# An antibody Fv against a Pseudomonas DNA repair protein

## The starting design and how it sat

We begin with an antibody Fv modelled against a largely helical surface of a DNA repair protein from Pseudomonas.

The starting design: VH: QVQLVQSGAEVKKPGASVKVSCKAFGYSSFNFYIHWVRQAPGQGLEWVGWINRKSAETNYAQKFQGRVTMTRDTSISTAYMELSRLRSDDTAVYYCARRVEGLYFLDIWGQGTMVTVSS VL: DIQMTQSPSSVSASVGDRVTIACRASESIDNGLNWYQQRPGKAPQLLIYAASYRRSGVPSRFSGSGSGTDFTLTINSLQPEDFATYYCQQFYTSDLTFGGGTKLEIK

The target, possibly one domain of the protein: MQMSELDYQQALLRYLAERPELAAQLGLGPSSGRPWQPGDLSELQIQHASRLFDEEARLRGMGNWELALSFIARTPQELKRMTLEAHREIAEMVDMEWDQYCQLNHLHC

Predicted structure:
Amino acid sequence: MQMSELDYQQALLRYLAERPELAAQLGLGPSSGRPWQPGDLSELQIQHASRLFDEEARLRGMGNWELALSFIARTPQELKRMTLEAHREIAEMVDMEWDQYCQLNHLHC
Amino acid sequence: QVQLVQSGAEVKKPGASVKVSCKAFGYSSFNFYIHWVRQAPGQGLEWVGWINRKSAETNYAQKFQGRVTMTRDTSISTAYMELSRLRSDDTAVYYCARRVEGLYFLDIWGQGTMVTVSS
Amino acid sequence: DIQMTQSPSSVSASVGDRVTIACRASESIDNGLNWYQQRPGKAPQLLIYAASYRRSGVPSRFSGSGSGTDFTLTINSLQPEDFATYYCQQFYTSDLTFGGGTKLEIK
Repeated sequence: MQMSELDYQQALLRYLAERPELAAQLGLGPSSGRPWQPGDLSELQIQHASRLFDEEARLRGMGNWELALSFIARTPQELKRMTLEAHREIAEMVDMEWDQYCQLNHLHC
Repeated sequence: QVQLVQSGAEVKKPGASVKVSCKAFGYSSFNFYIHWVRQAPGQGLEWVGWINRKSAETNYAQKFQGRVTMTRDTSISTAYMELSRLRSDDTAVYYCARRVEGLYFLDIWGQGTMVTVSS
Repeated sequence: DIQMTQSPSSVSASVGDRVTIACRASESIDNGLNWYQQRPGKAPQLLIYAASYRRSGVPSRFSGSGSGTDFTLTINSLQPEDFATYYCQQFYTSDLTFGGGTKLEIK
């Protein structure tokens, strides 16, 4: 299952909601009872948020998409399933044998 | 299948600038980098730099710092490399190539764009 | 800046031969080495990643080995389509560098 652009923007928004100091750096005001929506961010805000999000992912030792799924998934079980599906999609996309992909990424397949 | 399709050949005079485009065909929701690699006639491959698709962050080889600018337009899935103050030794085929985030190789290459710089 | 040295710069060989191409890094790059094939007039194509892993669809006659500073690409039983230029490339640092290439020519 591929994560949509709307899902990615939702992950960015949930990350920023946990980090109001970073939201303020991007010029976002407090969420006044309505949660921020994907359309609330300008292109420049999305670019800046994406740089902060990439750095957070790097610090946690994970990919951008892994961190995004951690903000989207509703349960640990759903996160595990979505993560494995994403890995399979990447392996297919780049023409890696699944066994080799799992070895390179330290996955139990 | 994802393809990278580059703009056509360019002929430029010394001192001019060139802007080469690289359009990604095929859907991908994952983050990736577009790398630029050039090859002078009869020579090897030389890395120029990369741009991050989502963040627009760039990293340029030291040799090209100050002369190269990489940008992208996500709405048309296109990356750009602009090289300024061209000189004759910039004559080369310029390739774009994809690197999927989390992997450390260039898995898909564009067809190349010949840039000729001559008086 | 990591220098990548390939040898030999060219090899003349016949169909069915075994060829070995060497690549040396100026400092340790662990297994952060890739091999690309470039046929005349074409873009490079990835063959081997992480020193020794073949991309799906790459024939088993291609093998990569090595770690640290010394790496090899071996082609067993050369086929007509294997006559091309081969490049190693390090991705241990964020500044990628390529070897000078090895041109494999028909004898």

All structures and outcomes here came from computation, not from experiment. Binder residues are labelled VH or VL and numbered sequentially along each chain; unlabelled residues belong to the target.

VH Phe30 lay against Trp65, Ala86, Glu89, Ile90 and Met93, while VH Val100, VH Leu103 and VH Phe105 covered the nonpolar surface around Val94. On one side, CDR-H2 faced Ser50, Arg51 and Asp54. On the other, VL Arg55 paired with Asp95, and VL Tyr49 rested on Met96 and Leu104. Each variant was compared with the parent sequence, meaning the best design at that point.

## CDR-H3, from Asn64 to Val94

The first variant put aspartate in place of VH Glu101 and threonine in place of VH Asp107. It underperformed in silico. The shorter acid kept the hydrogen bond to the Asn64 backbone and escaped the like charge of Asp54, but stopped resting on Gly63 and Asn64. The threonine still touched Val94, although VH Val100 traded Met93 and Val94 for Ile90. Looser packing may have been the cost.

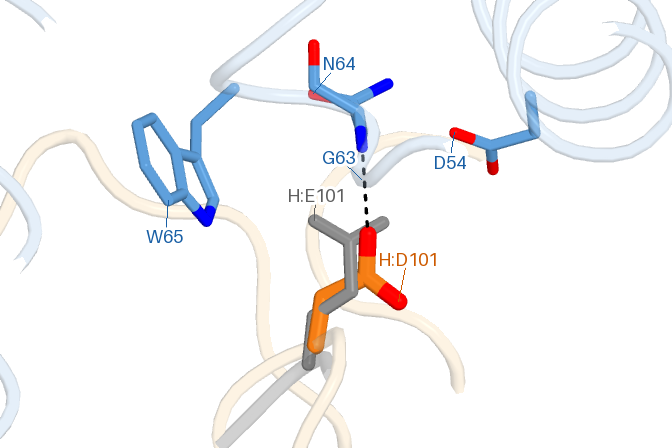
Aspartate (orange) in place of VH Glu101 (gray), with target residues Asp54, Gly63, Asn64 and Trp65 in blue. These views use one predicted model apiece and draw its polar contacts as dashes; the text counts only contacts that most of the models share.

Leucine in place of VH Asp107, alone, was predicted to be severely damaging. The aspartate had leaned on Val94, whereas leucine found no lasting partner, and neighbouring contacts with Met93, Val94 and Met96 disappeared. The aspartate probably helped to shape the loop.

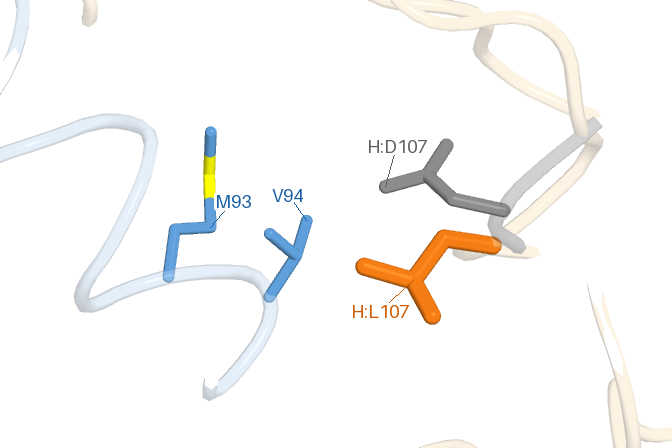
Leucine in place of VH Asp107, with the target's Met93 and Val94.

## Around Asp54 and Asp95

Next came lysine in place of VH Asn52 with aspartate in place of VL Phe91, and predicted affinity was higher. A hydrogen bond to Asp54 became a salt bridge, and VH Arg53 gained a salt bridge to Glu5. VL position 91 had no steady target contact before or after. It is tempting to credit the lysine, but the pairing did not isolate it. Both edits entered the parent sequence.

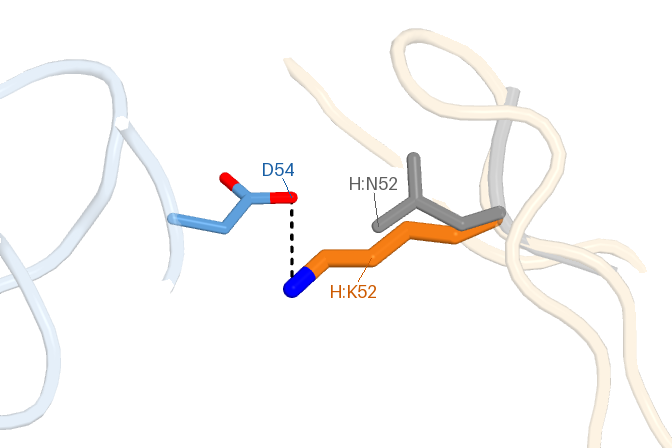
Lysine in place of VH Asn52, with the target's Asp54.

With phenylalanine in place of VH Ser28 and tryptophan in place of VL Arg55, the Fv was far less likely to bind, by the model. Phenylalanine settled on Met93, which serine had only grazed. Tryptophan lay against Val94 but gave up arginine's hydrogen bond to that backbone and its salt bridge with Asp95. Added nonpolar surface apparently could not replace those polar links.

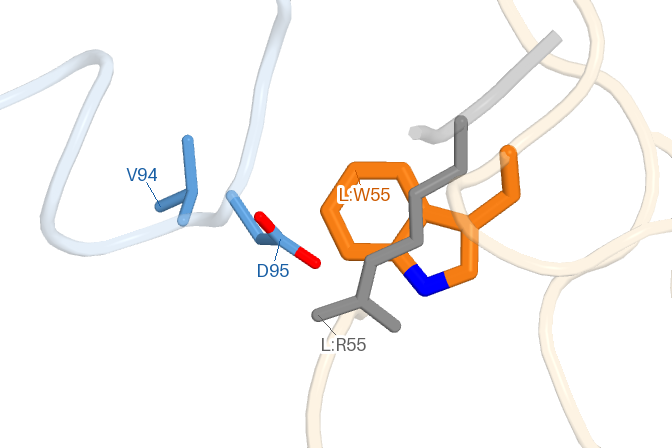
Tryptophan in place of VL Arg55, with the target's Val94 and Asp95.

Glycine in place of VH Glu57 was predicted to be deleterious. It removed a negative charge near Asp54 and only brushed Arg51, while VH Ser55 gained a hydrogen bond to Asp54. Farther away, however, VL Ala50 and VL Tyr53 came off Leu104, and VH Tyr27 left Gln2. Those losses may have outweighed the relief from repulsion.

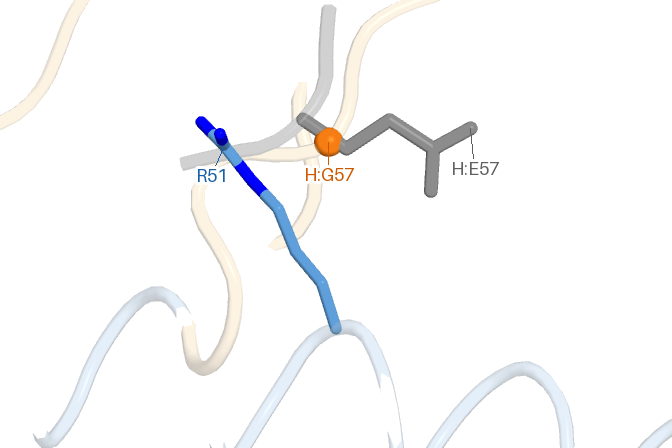
Glycine in place of VH Glu57, with the target's Arg51.

## The Ile90 helix and the CDR-H2 edge

A variant with isoleucine in place of VH Phe30 and glutamine in place of VH Ala56 had lower predicted affinity. Isoleucine held Ile90 and Met93 but lost Trp65, Ala86 and Glu89, suggesting that a short, branched side chain could not cover what the ring had. Glutamine kept the backbone hydrogen bond to Arg51 and added contact with Gln47, while VH Arg72 lost its salt bridge to Glu43.

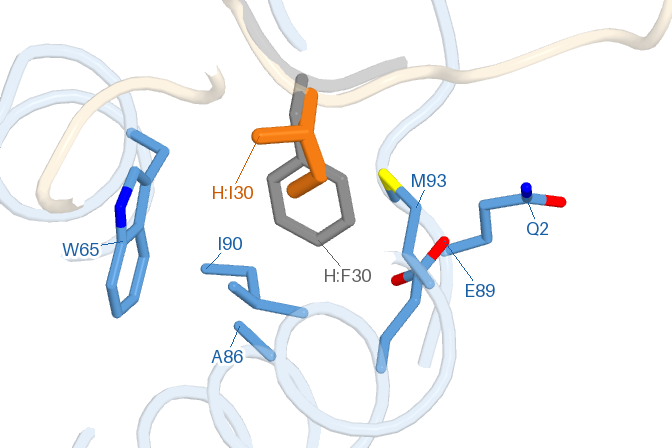
Isoleucine in place of VH Phe30, with the target's Trp65, Ala86, Glu89, Ile90 and Met93.

Serine in place of VH Lys52, together with phenylalanine in place of VL Asp91, underperformed in silico. The Asp54 salt bridge dwindled to a glancing contact, and VL Arg55 loosened its hold on Val94 and Asp95. VL position 91 again had no steady partner, so any contribution from it was presumably indirect.

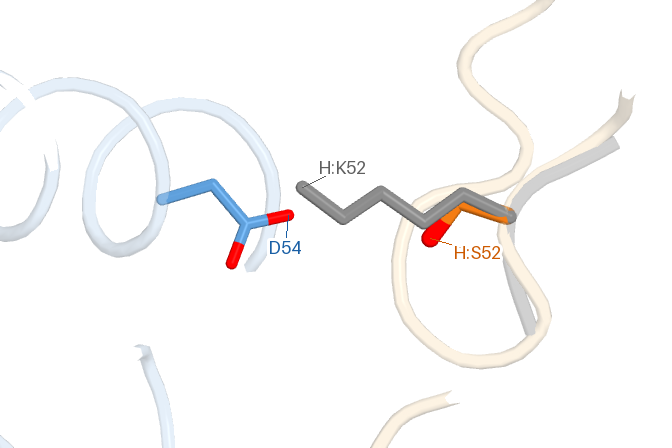
Serine in place of VH Lys52, with the target's Asp54.

Then came tryptophan in place of VH Val100 and histidine in place of VL Arg55. Predicted affinity was much lower. Tryptophan added Ile90 to valine's contacts with Met93 and Val94, but VH Leu103 lost Ile90 in turn. Histidine, shorter than arginine and mostly uncharged, scarcely reached Val94 or Asp95. Crowding, the missing salt bridge, or both could have been responsible.

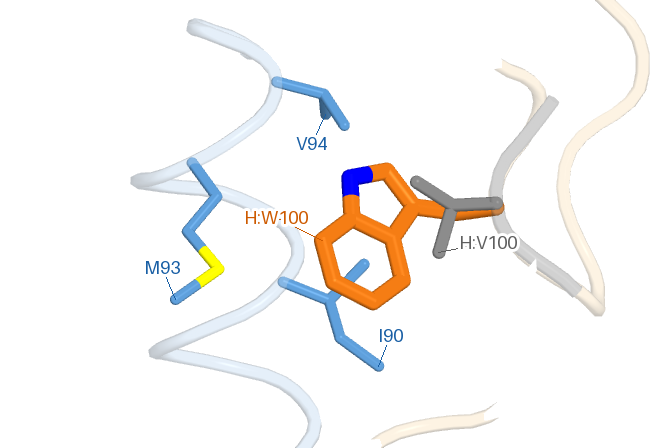
Tryptophan in place of VH Val100, with the target's Ile90, Met93 and Val94.

Tryptophan in place of VH Ser55 with tyrosine in place of VH Glu57 was predicted to be strongly deleterious. Tryptophan met Tyr8, Ser50 and Phe53 but lacked serine's backbone hydrogen bond to Arg51. Tyrosine removed the charge near Asp54 and lay against it and Arg51. The pose shifted, perhaps to accommodate the rings, and VH Arg53 and VH Lys54 lost their salt bridges to Glu5.

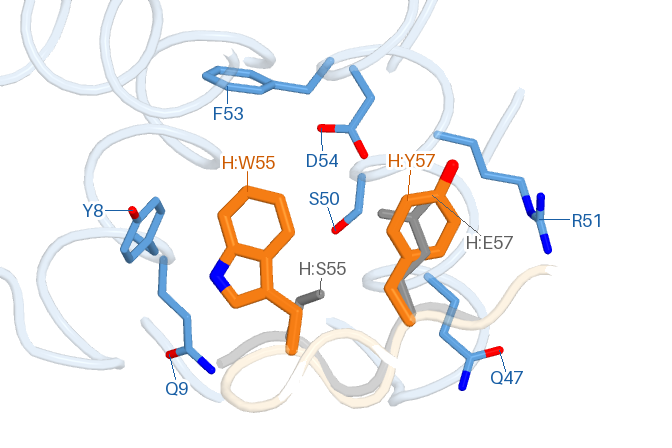
Tryptophan in place of VH Ser55 and tyrosine in place of VH Glu57, with the old binder laid onto the new pose and the target's Tyr8, Ser50, Arg51, Phe53 and Asp54.

Glutamine in place of VH Ser29 and histidine in place of VH Phe30 made the Fv less likely to bind, by the model. Glutamine exchanged a hydrogen bond to the Met3 backbone for packing against Met3 and Ser4. Histidine, like isoleucine earlier, retained only Ile90 and Met93, so a smaller, more polar ring seemed a poor substitute.

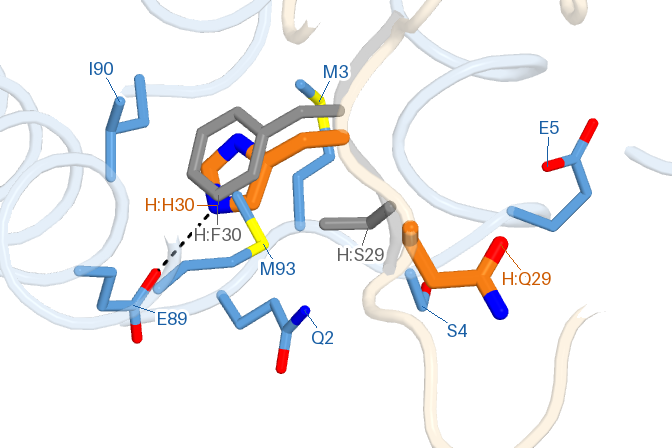
Glutamine in place of VH Ser29 and histidine in place of VH Phe30, with the target's Met3, Ser4, Glu89, Ile90 and Met93.

## From Asp54 to Trp65

Glycine in place of VH Glu57, combined with aspartate in place of VH Glu101, was predicted to be advantageous. Both glutamates had sat near Asp54. In a shifted pose, glycine grazed Ser50, while aspartate nestled against Asn64 and Trp65 and hydrogen-bonded to their backbones. VH Arg98 also bonded to the Met93 backbone, although some contacts near the target's N-terminus were lost.

Recall that each edit had appeared in an underperforming variant. Perhaps both repulsions had to go before the Fv could settle differently. The pair joined the parent sequence.

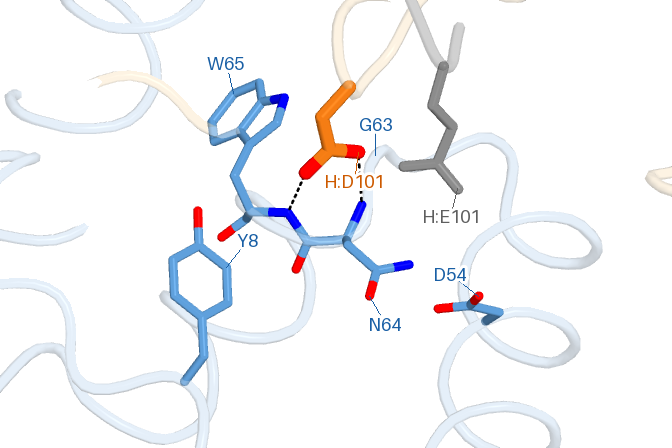
Aspartate in place of VH Glu101, with the target's Tyr8, Asp54, Gly63, Asn64 and Trp65.

Serine in place of VH Lys52, this time alone, outperformed the parent sequence in silico and was carried forward. Lysine's salt bridge to Asp54 and hydrogen bond to Asn64 vanished, and serine made no stable contact. However, VH Tyr33 now lay against Asp54 and hydrogen-bonded to it, so the small side chain may have made room. The earlier result with this serine could have reflected the older pose or the accompanying loss of VL Asp91.

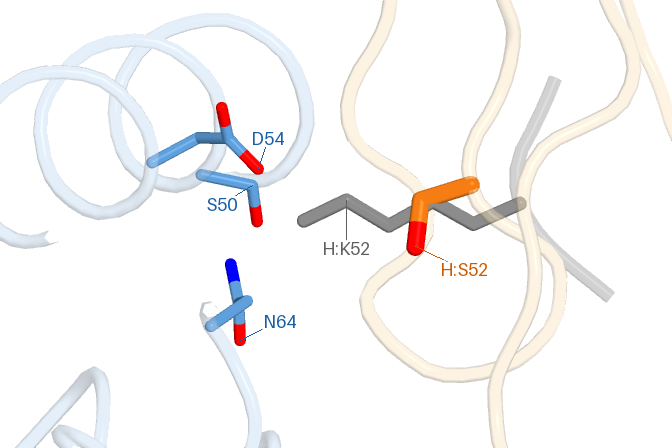
Serine in place of VH Lys52, with the target's Ser50, Asp54 and Asn64.

With glutamate in place of VH Gly57 and serine in place of VL Thr93, predicted affinity was far lower. Glutamate pressed on Arg51 and formed a salt bridge with Arg58, but brought negative charge back beside Asp54. The pose moved, and VH Tyr33 let go of Asp54. Serine lost only a faint touch on Arg58, making the glutamate the likelier, though unproven, cause.

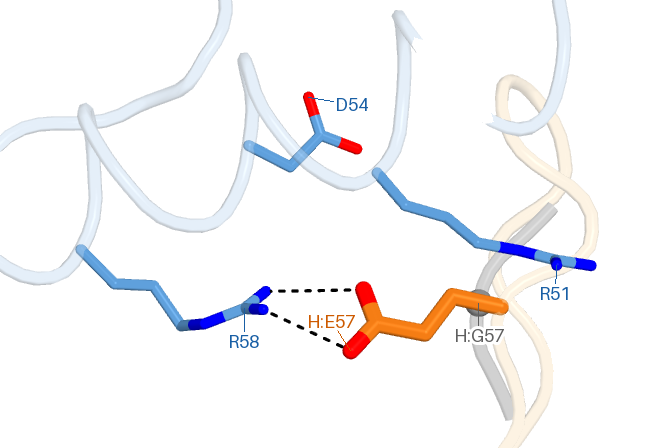
Glutamate in place of VH Gly57, with the old binder laid onto the new pose and the target's Arg51, Asp54 and Arg58.

## The aromatic residues of CDR-H1 and CDR-L2

Lysine in place of VH Phe30 with glutamine in place of VL Ser94 was predicted to be damaging. Lysine abandoned the whole patch from Trp65 to Met93 and barely reached Gln2, as one might expect of a charge offered a largely nonpolar site. Glutamine only skimmed Asp54, Glu55 and Arg58, whereas serine had rested against Arg58.

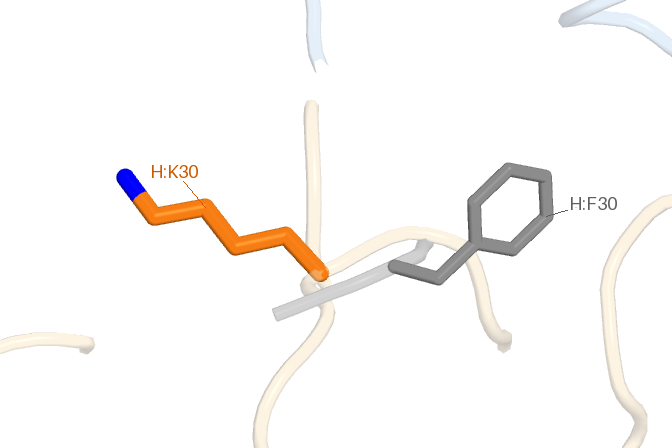
Lysine in place of VH Phe30, with the old binder laid onto the new pose and no target residue near enough to draw.

Leucine in place of VH Phe32 underperformed in silico. Either side chain only grazed Met93, so direct contacts did not explain the result. But VH Phe30 lost Trp65 and Ala86, and VH Ser28 lost Met93, hinting that the replaced ring had braced the loop.

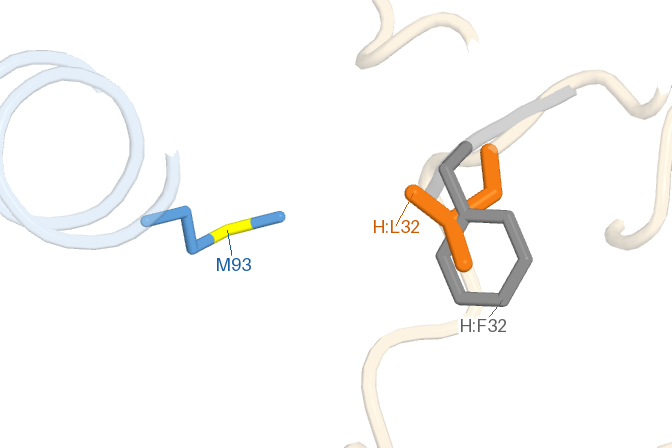
Leucine in place of VH Phe32, with the target's Met93.

The variant with phenylalanine in place of VH Tyr33 and glutamine in place of VH Gly102 was much less likely to bind, by the model. Without its hydroxyl, the ring lost the hydrogen bond to Asp54 and most of its contact there. Glutamine did far more than glycine, hydrogen-bonding to Trp65, Asn105 and the Gly63 backbone and touching Ile90. The missing hydroxyl, or strain in a loop deprived of its glycine, may have outweighed those gains.

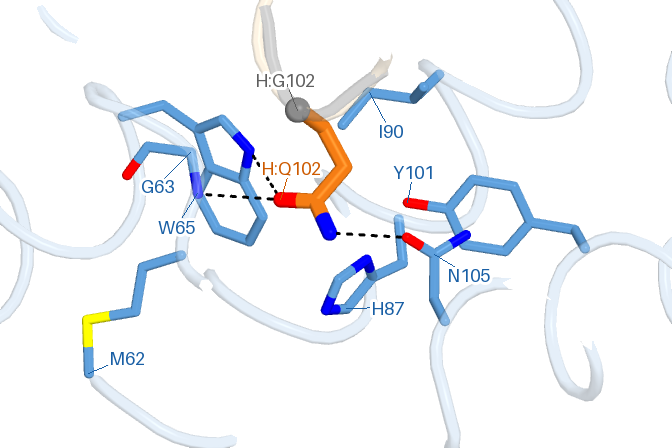
Glutamine in place of VH Gly102, with the target's Gly63, Trp65, Ile90 and Asn105.

Tryptophan in place of VL Tyr53 was predicted to be roughly neutral. The larger ring kept Gln100 and Leu104 and added Gln103, while VL Tyr49 lost its hydrogen bond to Gln100. The exchange appeared about even, and the parent sequence stayed as it was.

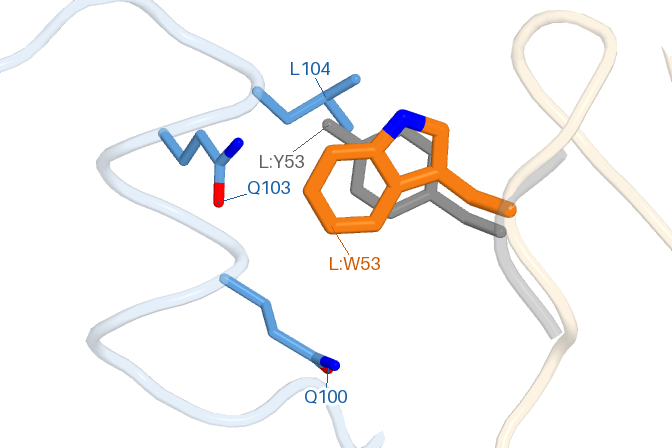
Tryptophan in place of VL Tyr53, with the target's Gln100, Gln103 and Leu104.

## The whole interface

The best design carried serine in place of VH Asn52, glycine in place of VH Glu57, aspartate in place of VH Glu101 and aspartate in place of VL Phe91. Its predicted affinity was far higher than the starting design's, and its interface was modelled with confidence.

Its sequence: VH: QVQLVQSGAEVKKPGASVKVSCKAFGYSSFNFYIHWVRQAPGQGLEWVGWISRKSAGTNYAQKFQGRVTMTRDTSISTAYMELSRLRSDDTAVYYCARRVDGLYFLDIWGQGTMVTVSS VL: DIQMTQSPSSVSASVGDRVTIACRASESIDNGLNWYQQRPGKAPQLLIYAASYRRSGVPSRFSGSGSGTDFTLTINSLQPEDFATYYCQQDYTSDLTFGGGTKLEIK

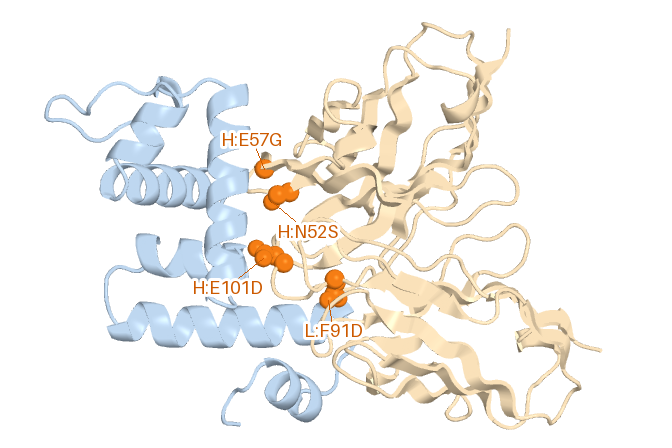
The final complex, with the target in pale blue, the binder in pale orange and side chains that differ from the start as orange spheres.

So what did the predictions favor? At the centre, they favored nonpolar cover for Trp65, Ile90, Met93, Val94 and Met96. That came from VH Phe30, apparently supported by VH Phe32, together with VH Val100, VH Leu103 and VH Phe105. Toward Leu104, either tyrosine or tryptophan was tolerated at VL position 53.

Around Asp54, they favored a hydrogen-bond donor, VH Tyr33, with small, uncharged residues at VH positions 52 and 57 and the short acid VH Asp101 against the backbone of Asn64 and Trp65. These preferences depended on context: the glycine was predicted to be beneficial only alongside that aspartate. VL Asp91, whose backbone ended up bonded to Arg58, belonged to this set but was never tested alone.

The predictions also favored keeping VH Asp107 and, on the evidence of paired edits, VL Arg55 and VH Gly102, although none was among the final design's steady contacts. They argued against returning a glutamate to the neighbourhood of Asp54, putting a smaller or charged residue in place of VH Phe30, and adding bulk that gained local contacts while disturbing those around it.